The starting design was a 119-residue nanobody against a DUSAM domain-containing protein from Corallococcus, and it sat across the target's helices, leaning mostly on CDR3. All structures and binding effects described here were computed rather than measured, and however plausible, they remain predictions.

Target sequence: MTSDDWRKVIDLGLALANGADLPQDPEMPELLRRMAPEVGLSRADANAALASAADTASLVREIHRRTREGTYRLGRAFGASDSLKMSGDRAGARKVLEDAMAAEVVPLYRAQLQAYLDHVDEPDDT

Starting nanobody: EVQLVESGGGLVQPGRSLTLSCAASGFTIDGMYMGWYRQAPGKQRELVAAILGGGTKYADSVKGRFTISRDNAKNSIYLQMNSLRPEDTALYYCARLLLINNPLLVDVWGQGTQVTVSS

Computed backbone of the complex, before any changes:
Amino acid sequence: MTSDDWRKVIDLGLALANGADLPQDPEMPELLRRMAPEVGLSRADANAALASAADTASLVREIHRRTREGTYRLGRAFGASDSLKMSGDRAGARKVLEDAMAAEVVPLYRAQLQAYLDHVDEPDDT
Amino acid sequence: EVQLVESGGGLVQPGRSLTLSCAASGFTIDGMYMGWYRQAPGKQRELVAAILGGGTKYADSVKGRFTISRDNAKNSIYLQMNSLRPEDTALYYCARLLLINNPLLVDVWGQGTQVTVSS
């Protein structure tokens, strides 16, 4: 999965938010099939949505919504954890991330939470 | 409506300082990834600095000279630019970022504020 794929799907979502139609791009269907699982939608859900223009637009909006809301959830958890770590409360910093992980179901954001957890007990970089 | 409005750009001499401000409306910046990008003439837009919670990230070319900060009460972020150089001349954009693997992606852009560093 490349950064270009993410840029393309987010740009589709922005176009819809600004009132534009989705472009007639022959590569868009496979892009959406690849990207839906990254936010916890199945490839089968993507295939079903691609059967109509309206359902395709709804799929694009849902992918964008999940990245926006996941960014917000993780941003709050990472911010709280970083603050506790800087104040010397490493156990509290870990607990915040563990609680966030227990509630997180989106694979993209579970992976990022795990990366933060892997480093929360490491010494600070000086 | 979601908006980001930059201010504080201008013409300054090399070695001087400038503070950029970005006021957000339509959403609360607390908990959001926010950042500054810049685009010099003929070049691609590049990340300058980003902030999430207490953590910050900087482009190598500005480390030690620029500082990003956030004021949640004013729903604003700032870029303090010290020791300005002619190569810092660019249009500076405020951005709201999505946390997507690597790299960070922008889902809201500001209109930009011009910074010109010249004798």
């Amino acid at each position: 999965m490349t950064s270009d794929d993410w840029r393309k799907v987010i740009d589709l979502g922005l176009a819809l938010a600004n009132g534009a139609d989705l472009p007639q791009d022959p590569e868009m269907p496979e892009l959406l099939r690849r990207m839906a699982p990254e936010v916890g939608l199945s490839r089968a859900d993507a295939n079903a949505a691609l059967a109509s223009a309206a359902d395709t637009a709804s799929l694009v909006r849902e992918i964008h919504r999940r990245t926006r809301e996941g960014t917000y959830r993780l941003g709050r958890a990472f911010g709280a954890s970083d603050s506790l770590k800087m104040s010397g409360d490493r156990a509290g910093a870990r607990k915040v991330l563990e609680d966030a992980m227990a509630a997180e179901v989106v694979p993209l954001y579970r992976a990022q939470l795990q990366a933060y957890l892997d480093h929360v007990d490491e010494p600070d970089d000086t | 409506e979601v908006q980001l409005v930059e201010s504080g750009g201008g013409l300054v001499q090399p070695g001087r300082s400038l503070t950029l401000s970005c006021a957000a409306s339509g959403f609360t910046i607390d908990g959001m990834y926010m950042g500054w990008y810049r685009q010099a003439p003929g070049k691609q837009r590049e990340l300058v600095a980003a902030i999430l919670g207490g953590g910050t990230k900087y482009a190598d070319s500005v480390k030690g000279r620029f500082t990003i900060s956030r004021d949640n009460a004013k729903n604003s972020i700032y870029l303090q630019m010290n020791s300005l150089r002619p190569e810092d001349t660019a249009l500076y954009y405020c951005a709201r970022l999505l946390l997507i693997n690597n790299p960070l992606l922008v889902d809201v852009w500001g209109q930009g504020t011009q910074v010109t560093v010249s004798s």

Numbering is sequential along each chain and follows no antibody scheme. In CDR3, Leu98, Ile100 and Leu105 covered a patch formed by target Trp6, Arg7, Ile10, Thr67 and Arg68. Binder Leu99 lay against target Thr71, Leu74, Phe78 and Gln112, its backbone hydrogen-bonded to Thr71 and Tyr109. From CDR1 and CDR2, Met32, Tyr33 and Leu52 rested on target Tyr72, Thr71 and Gly75, respectively. Binder Asp30 formed a salt bridge with target Arg76, while binder Arg96 sat near the like charge of target Arg68.

## Candidate 1: two CDR3 positions

The edits p.Ile100Arg/p.Leu105Lys were strongly disfavored by the calculation. Binder Ile100 had packed against target Trp6, Ile10 and Thr67, and binder Leu105 against Trp6 and Arg7, but the candidate could not be placed reliably. Two positive charges probably suited this largely nonpolar patch poorly, especially beside an arginine, although their effects were not separated.

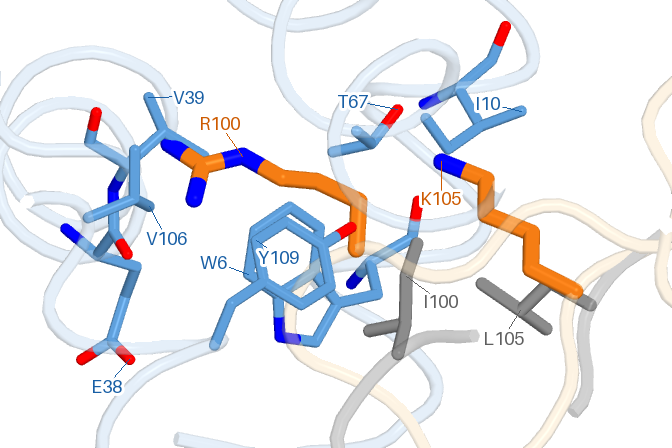
The p.Ile100Arg/p.Leu105Lys edits are overlaid on the incumbent's pose near target Trp6, Ile10 and Thr67, with old side chains gray, new ones orange and target residues blue. These views use one predicted model apiece and draw its polar contacts as dashes; the discussion ignores those that don't recur across predictions.

## Candidate 2: CDR1 and CDR2

With p.Asp30Met/p.Gly55Asn, the nanobody was predicted to bind far worse. In the incumbent, still the starting design, Asp30 paired with target Arg76 and Gly55 grazed target Asp82. No dependable complex emerged after the edits. Methionine cannot form that salt bridge, which is one plausible cause, but the larger residue at position 55 may also have mattered.

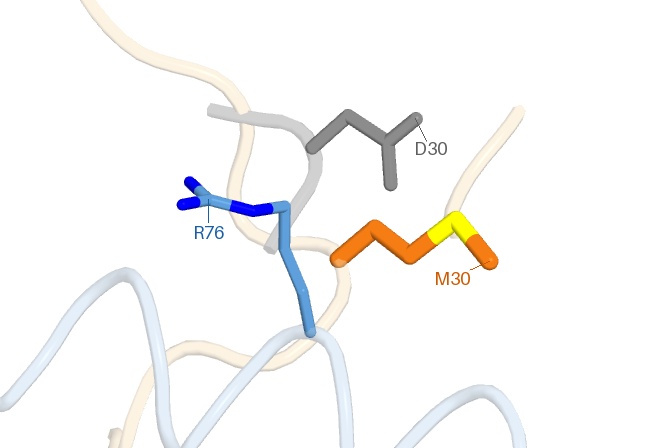
The p.Asp30Met edit is shown beside target Arg76.

## Candidate 3: position 107

The single CDR3 edit p.Asp107Gln was predicted to impair binding severely. Binder Asp107 had only brushed target Leu14, His64 and Arg68, yet with glutamine the binding arrangement became uncertain. Such light contacts do not explain so large an effect. The negative charge may have offset nearby arginines or helped to shape the loop.

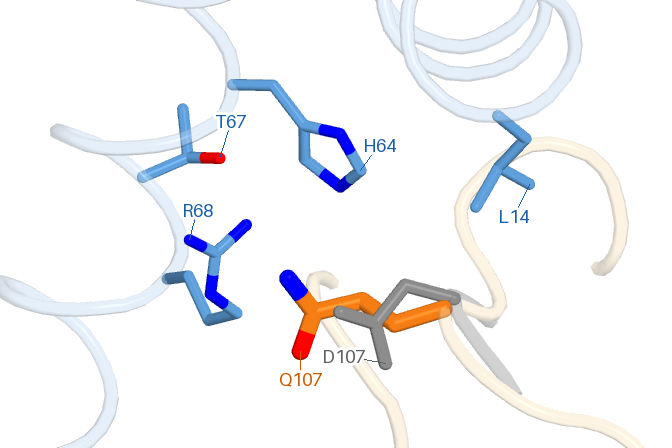
The p.Asp107Gln edit is overlaid on the incumbent's pose near target Leu14, His64 and Arg68.

## Candidate 4: position 33

In CDR1, p.Tyr33Leu left predicted binding about the same and was not kept. Leucine only skimmed target Thr71, where tyrosine had packed, and binder Ile100 lost its contact with target Ile10. Neither contact, nor the aromatic ring, appeared essential in this background.

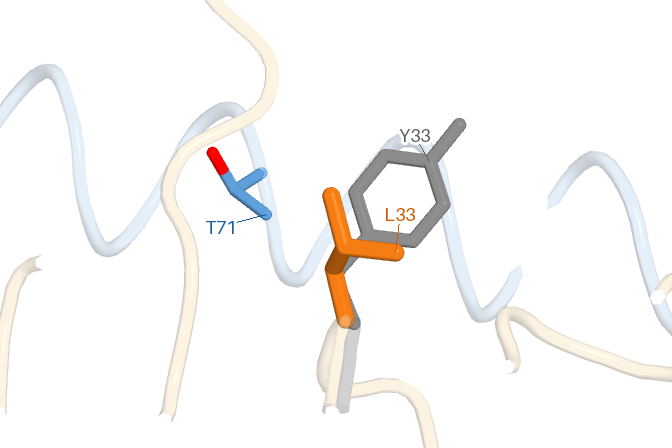
The p.Tyr33Leu edit is shown next to target Thr71.

## Candidate 5: position 102

The calculation favored p.Asn102Gly, and this candidate became the incumbent. Neither residue at this CDR3 position made a steady contact with the target, so direct interactions do not account for the gain. Glycine allows backbone angles that are difficult for other residues and may have let the loop settle more comfortably.

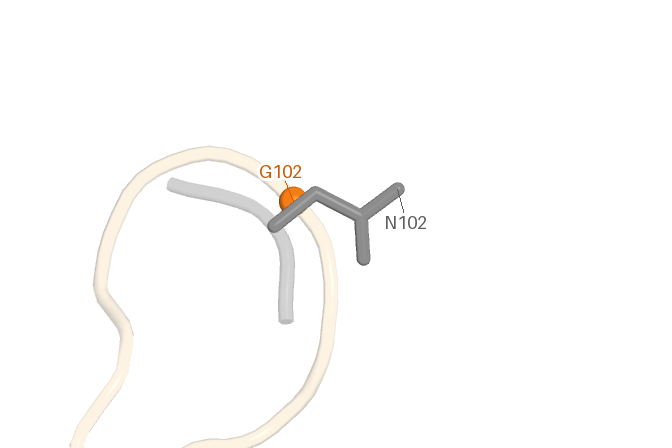
The p.Asn102Gly edit is shown with no target residue close enough to draw.

## Candidate 6: positions 28 and 53

Adding p.Thr28Asn/p.Gly53Arg to the new incumbent was predicted to make binding much worse. Thr28 in CDR1 had no lasting target contact, whereas Gly53 in CDR2 lightly touched target Gly75 and Gly79. The candidate found no convincing placement. A bulky arginine probably lacked room so near the helix, though it was never tested alone.

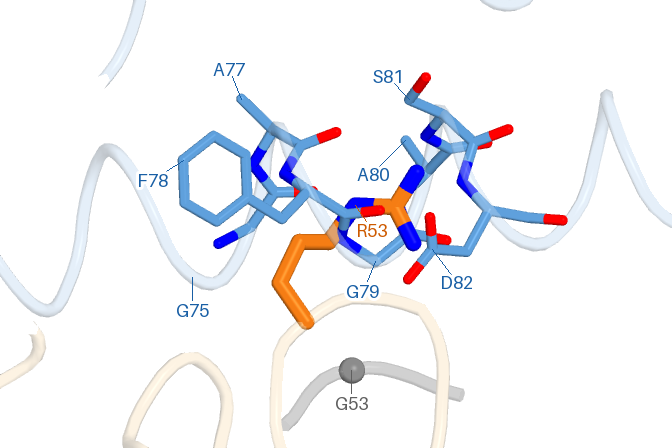
The p.Gly53Arg edit is overlaid on the incumbent's pose beside the target stretch from Gly75 to Asp82.

## Candidate 7: two leucines

The pair p.Leu52Ile/p.Leu98Val was heavily disfavored by the calculation. Leu52 in CDR2 had rested on target Gly75, and Leu98 in CDR3 on target Ile10, Thr67 and Arg68. The new complex was too uncertain for its contacts to be read. Both edits preserved hydrophobicity while moving the branch closer to the backbone, suggesting that shape or reach mattered at one or both sites.

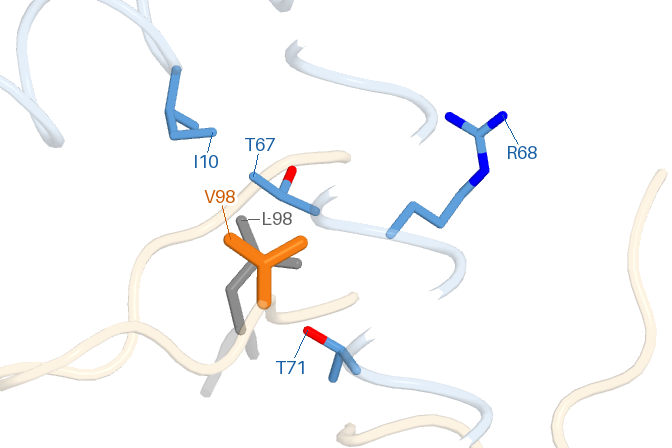
The p.Leu98Val edit is shown among target Ile10, Thr67, Arg68 and Thr71.

## Candidate 8: position 99

The CDR3 candidate p.Leu99Tyr was predicted to bind much worse than the incumbent. Tyrosine kept the backbone hydrogen bond to target Thr71 and lay against Gln112, but gave up the bond to Tyr109 and the packing on Thr71, Leu74 and Phe78. Binder Val106 also lost a backbone hydrogen bond to target Arg7. The larger, polar-tipped ring apparently could not occupy the niche that held leucine.

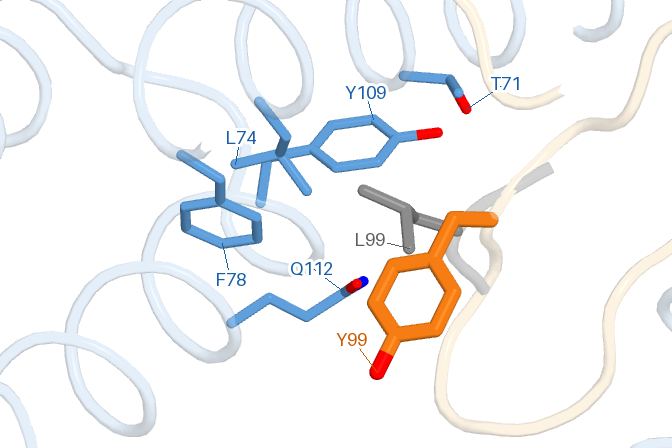
The p.Leu99Tyr edit is shown with target Thr71, Leu74, Phe78, Tyr109 and Gln112.

## Candidate 9: position 98

On its own, p.Leu98Val was predicted to impair binding sharply. Leucine's contacts with target Ile10, Thr67 and Arg68 again gave way to an unreliable placement. This edit was therefore enough to account for candidate 7, leaving the effect of p.Leu52Ile unknown. Valine, one carbon smaller, probably could not span the same patch.

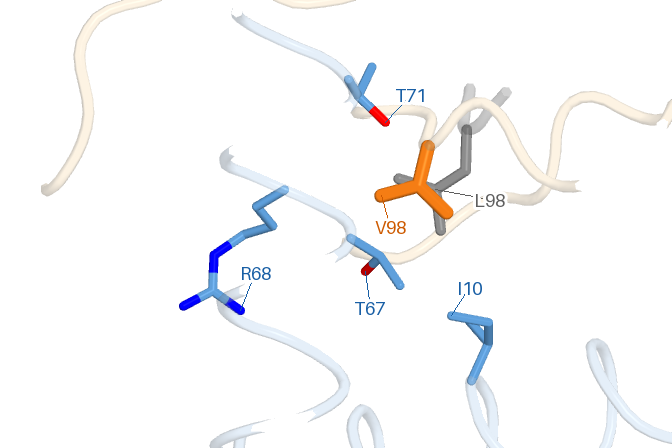
The lone p.Leu98Val edit is shown facing target Ile10, Thr67, Arg68 and Thr71.

## Candidate 10: positions 103 and 105

Together, p.Pro103Tyr/p.Leu105Phe were predicted to improve binding, and both CDR3 edits joined Gly102 in the incumbent. Binder Tyr103 reached target Ser3, where proline had made no steady contact. Phe105 retained leucine's packing on target Trp6 and Arg7, but not on Ile10.

Elsewhere, binder Tyr33 replaced Leu52 against target Gly75, binder Ile100 met target Leu108, and the backbone of binder Asn101 bonded to target Gln112. The backbone bond from binder Val106 to target Arg7 disappeared. The added contact surface or release of proline's constraint may have helped, but neither edit was isolated.

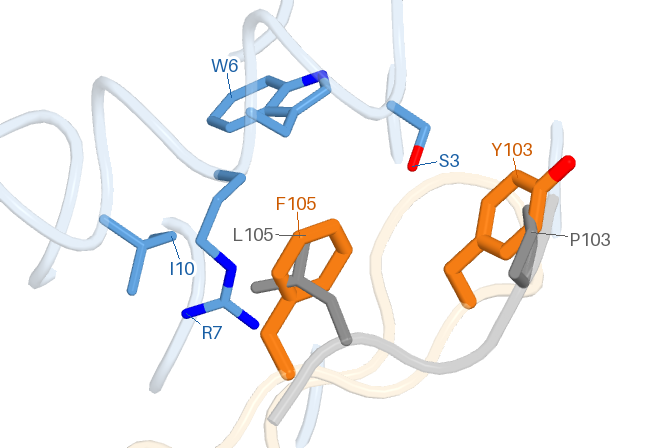
The p.Pro103Tyr/p.Leu105Phe edits are shown along target Ser3, Trp6, Arg7 and Ile10.

## Candidate 11: positions 105 and 106

The edits p.Phe105Leu/p.Val106Asp were favored by the calculation and carried forward. The restored Leu105 packed against target Trp6, Arg7 and Ile10. Binder Val106 had merely grazed target Ile10 and Leu14, whereas aspartate engaged target Arg7 through both a salt bridge and a backbone hydrogen bond.

Binder Leu99 and framework Trp109 gained packing on target Leu74 and Leu14, respectively. In exchange, binder Ile100 lost target Ile10 and Leu108, binder Asn101 lost its bond to target Gln112, and framework Arg45 approached the like charge of target Arg7. The new charge pair is an attractive explanation, although the leucine may share the credit.

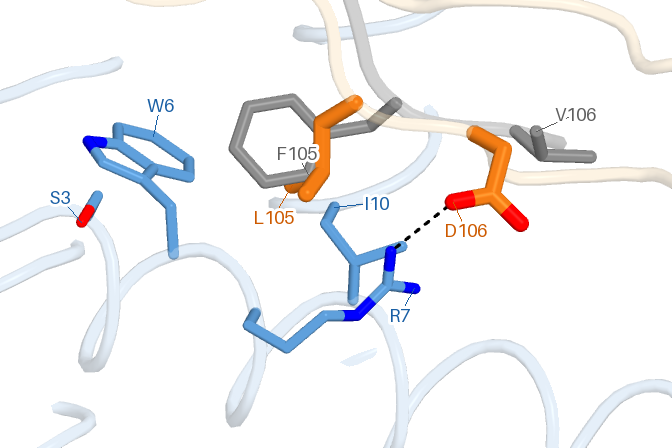
The p.Phe105Leu/p.Val106Asp edits are shown with target Ser3, Trp6, Arg7 and Ile10.

## Candidate 12: positions 100 and 106

Binding was predicted to be far worse with p.Ile100Pro/p.Asp106Val. Proline still packed against target Trp6 and Thr67, but valine surrendered both interactions with Arg7 for glancing contact with Ile10 and Leu14. Binder Leu99 lost its packing on target Thr71 and Leu74 while gaining a backbone bond to Gln112, and binder Asn101 met target Trp6. The missing salt bridge, a loop distorted by proline, or both could have been responsible.

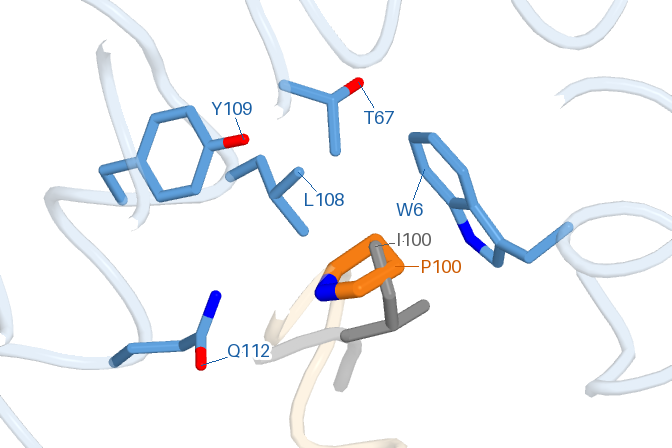
The p.Ile100Pro edit is shown near target Trp6, Thr67, Leu108, Tyr109 and Gln112.

## Candidate 13: positions 105 and 107

The calculation strongly disfavored p.Leu105Phe/p.Asp107Thr. In the incumbent, Leu105 covered target Trp6, Arg7 and Ile10, and Asp107 hydrogen-bonded to target His64. The candidate yielded no trustworthy complex. Suspicion falls mainly on position 107, since Phe105 had been accommodated in candidate 10 and replacing Asp107 alone had been costly in candidate 3, albeit in different backgrounds.

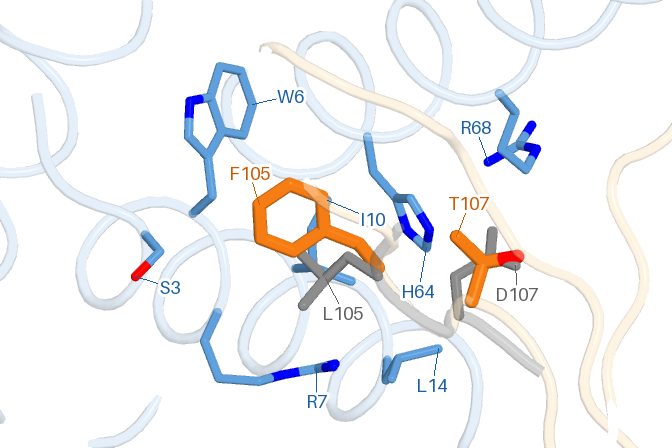
The p.Leu105Phe/p.Asp107Thr edits are overlaid on the incumbent's pose near target Trp6, Arg7, Ile10 and His64.

## Candidate 14: position 32

The CDR1 edit p.Met32Asp was predicted to impair binding. Aspartate traded methionine's packing on target Tyr72 for a salt bridge with target Arg68. Binder Arg96 also came to rest on that arginine, while binder Tyr33 lost its packing on target Gly75. The charge pair apparently did not repay the lost nonpolar contact and the cost of drawing a carboxylate out of water.

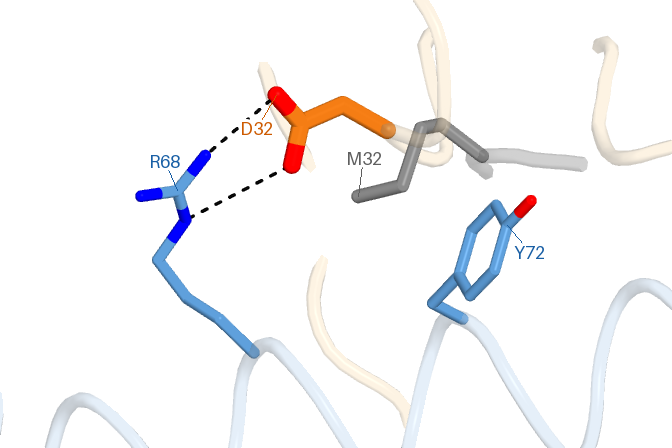
The p.Met32Asp edit is shown beside target Arg68 and Tyr72.

## Candidate 15: positions 33 and 53

The candidate carrying p.Tyr33His/p.Gly53Ser was predicted to bind far worse. Histidine made only faint contact with target Thr71 and Gly75, where tyrosine had packed, while serine pressed against Gly75 and hydrogen-bonded to its backbone. In CDR3, Leu99 lost its packing on target Thr71 and Leu74, and Gly102 lost a backbone bond that it had by then formed with target Gln112. As suspected in candidate 6, a side chain at position 53 may have displaced the nanobody, but histidine's part cannot be excluded.

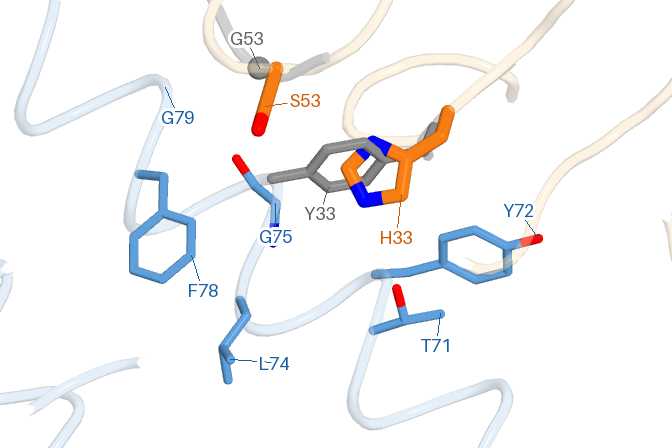
The p.Tyr33His/p.Gly53Ser edits are shown along target Thr71, Leu74, Gly75 and Gly79.

## The resulting design

Candidate 11 was the best overall. It differed from the start by p.Asn102Gly/p.Pro103Tyr/p.Val106Asp and was predicted to bind far better, with moderate confidence in the modelled interface.

Final nanobody: EVQLVESGGGLVQPGRSLTLSCAASGFTIDGMYMGWYRQAPGKQRELVAAILGGGTKYADSVKGRFTISRDNAKNSIYLQMNSLRPEDTALYYCARLLLINGYLLDDVWGQGTQVTVSS

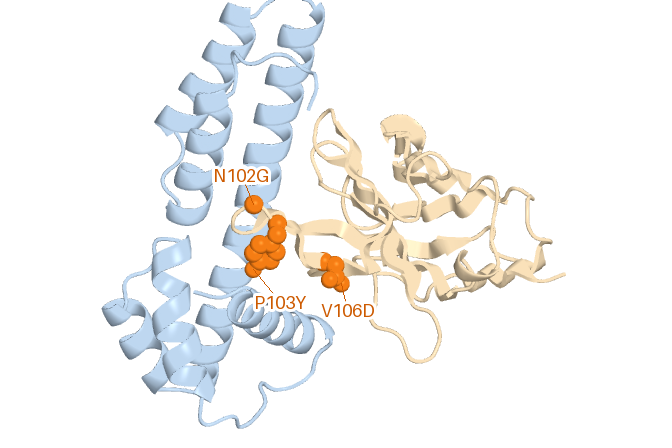
The whole final complex is shown with the target pale blue, the binder pale orange and the side chains that differ from the start as orange spheres.

The predictions favored a binder built around a hydrophobic CDR3: Leu98 reaching target Ile10, Thr67 and Arg68, Leu99 fitted against target Thr71 and Leu74, and Ile100 and Leu105 covering target Trp6. Beside this core they favored two acidic residues, Asp106 facing target Arg7 and Asp107 facing target His64, with a flexible Gly102 and a Tyr103 that reached target Ser3. In CDR1, nonpolar Met32 suited target Tyr72, while position 33 tolerated leucine in place of tyrosine.

The calculations argued most directly against shortening binder Leu98, putting tyrosine at 99, replacing Asp107 or making position 32 acidic. Paired edits also suggested keeping binder Gly53 and Asp30, and avoiding positive charges at 100 and 105 or proline at 100. A new salt bridge or hydrogen bond did not by itself ensure better predicted binding when the surrounding packing was lost.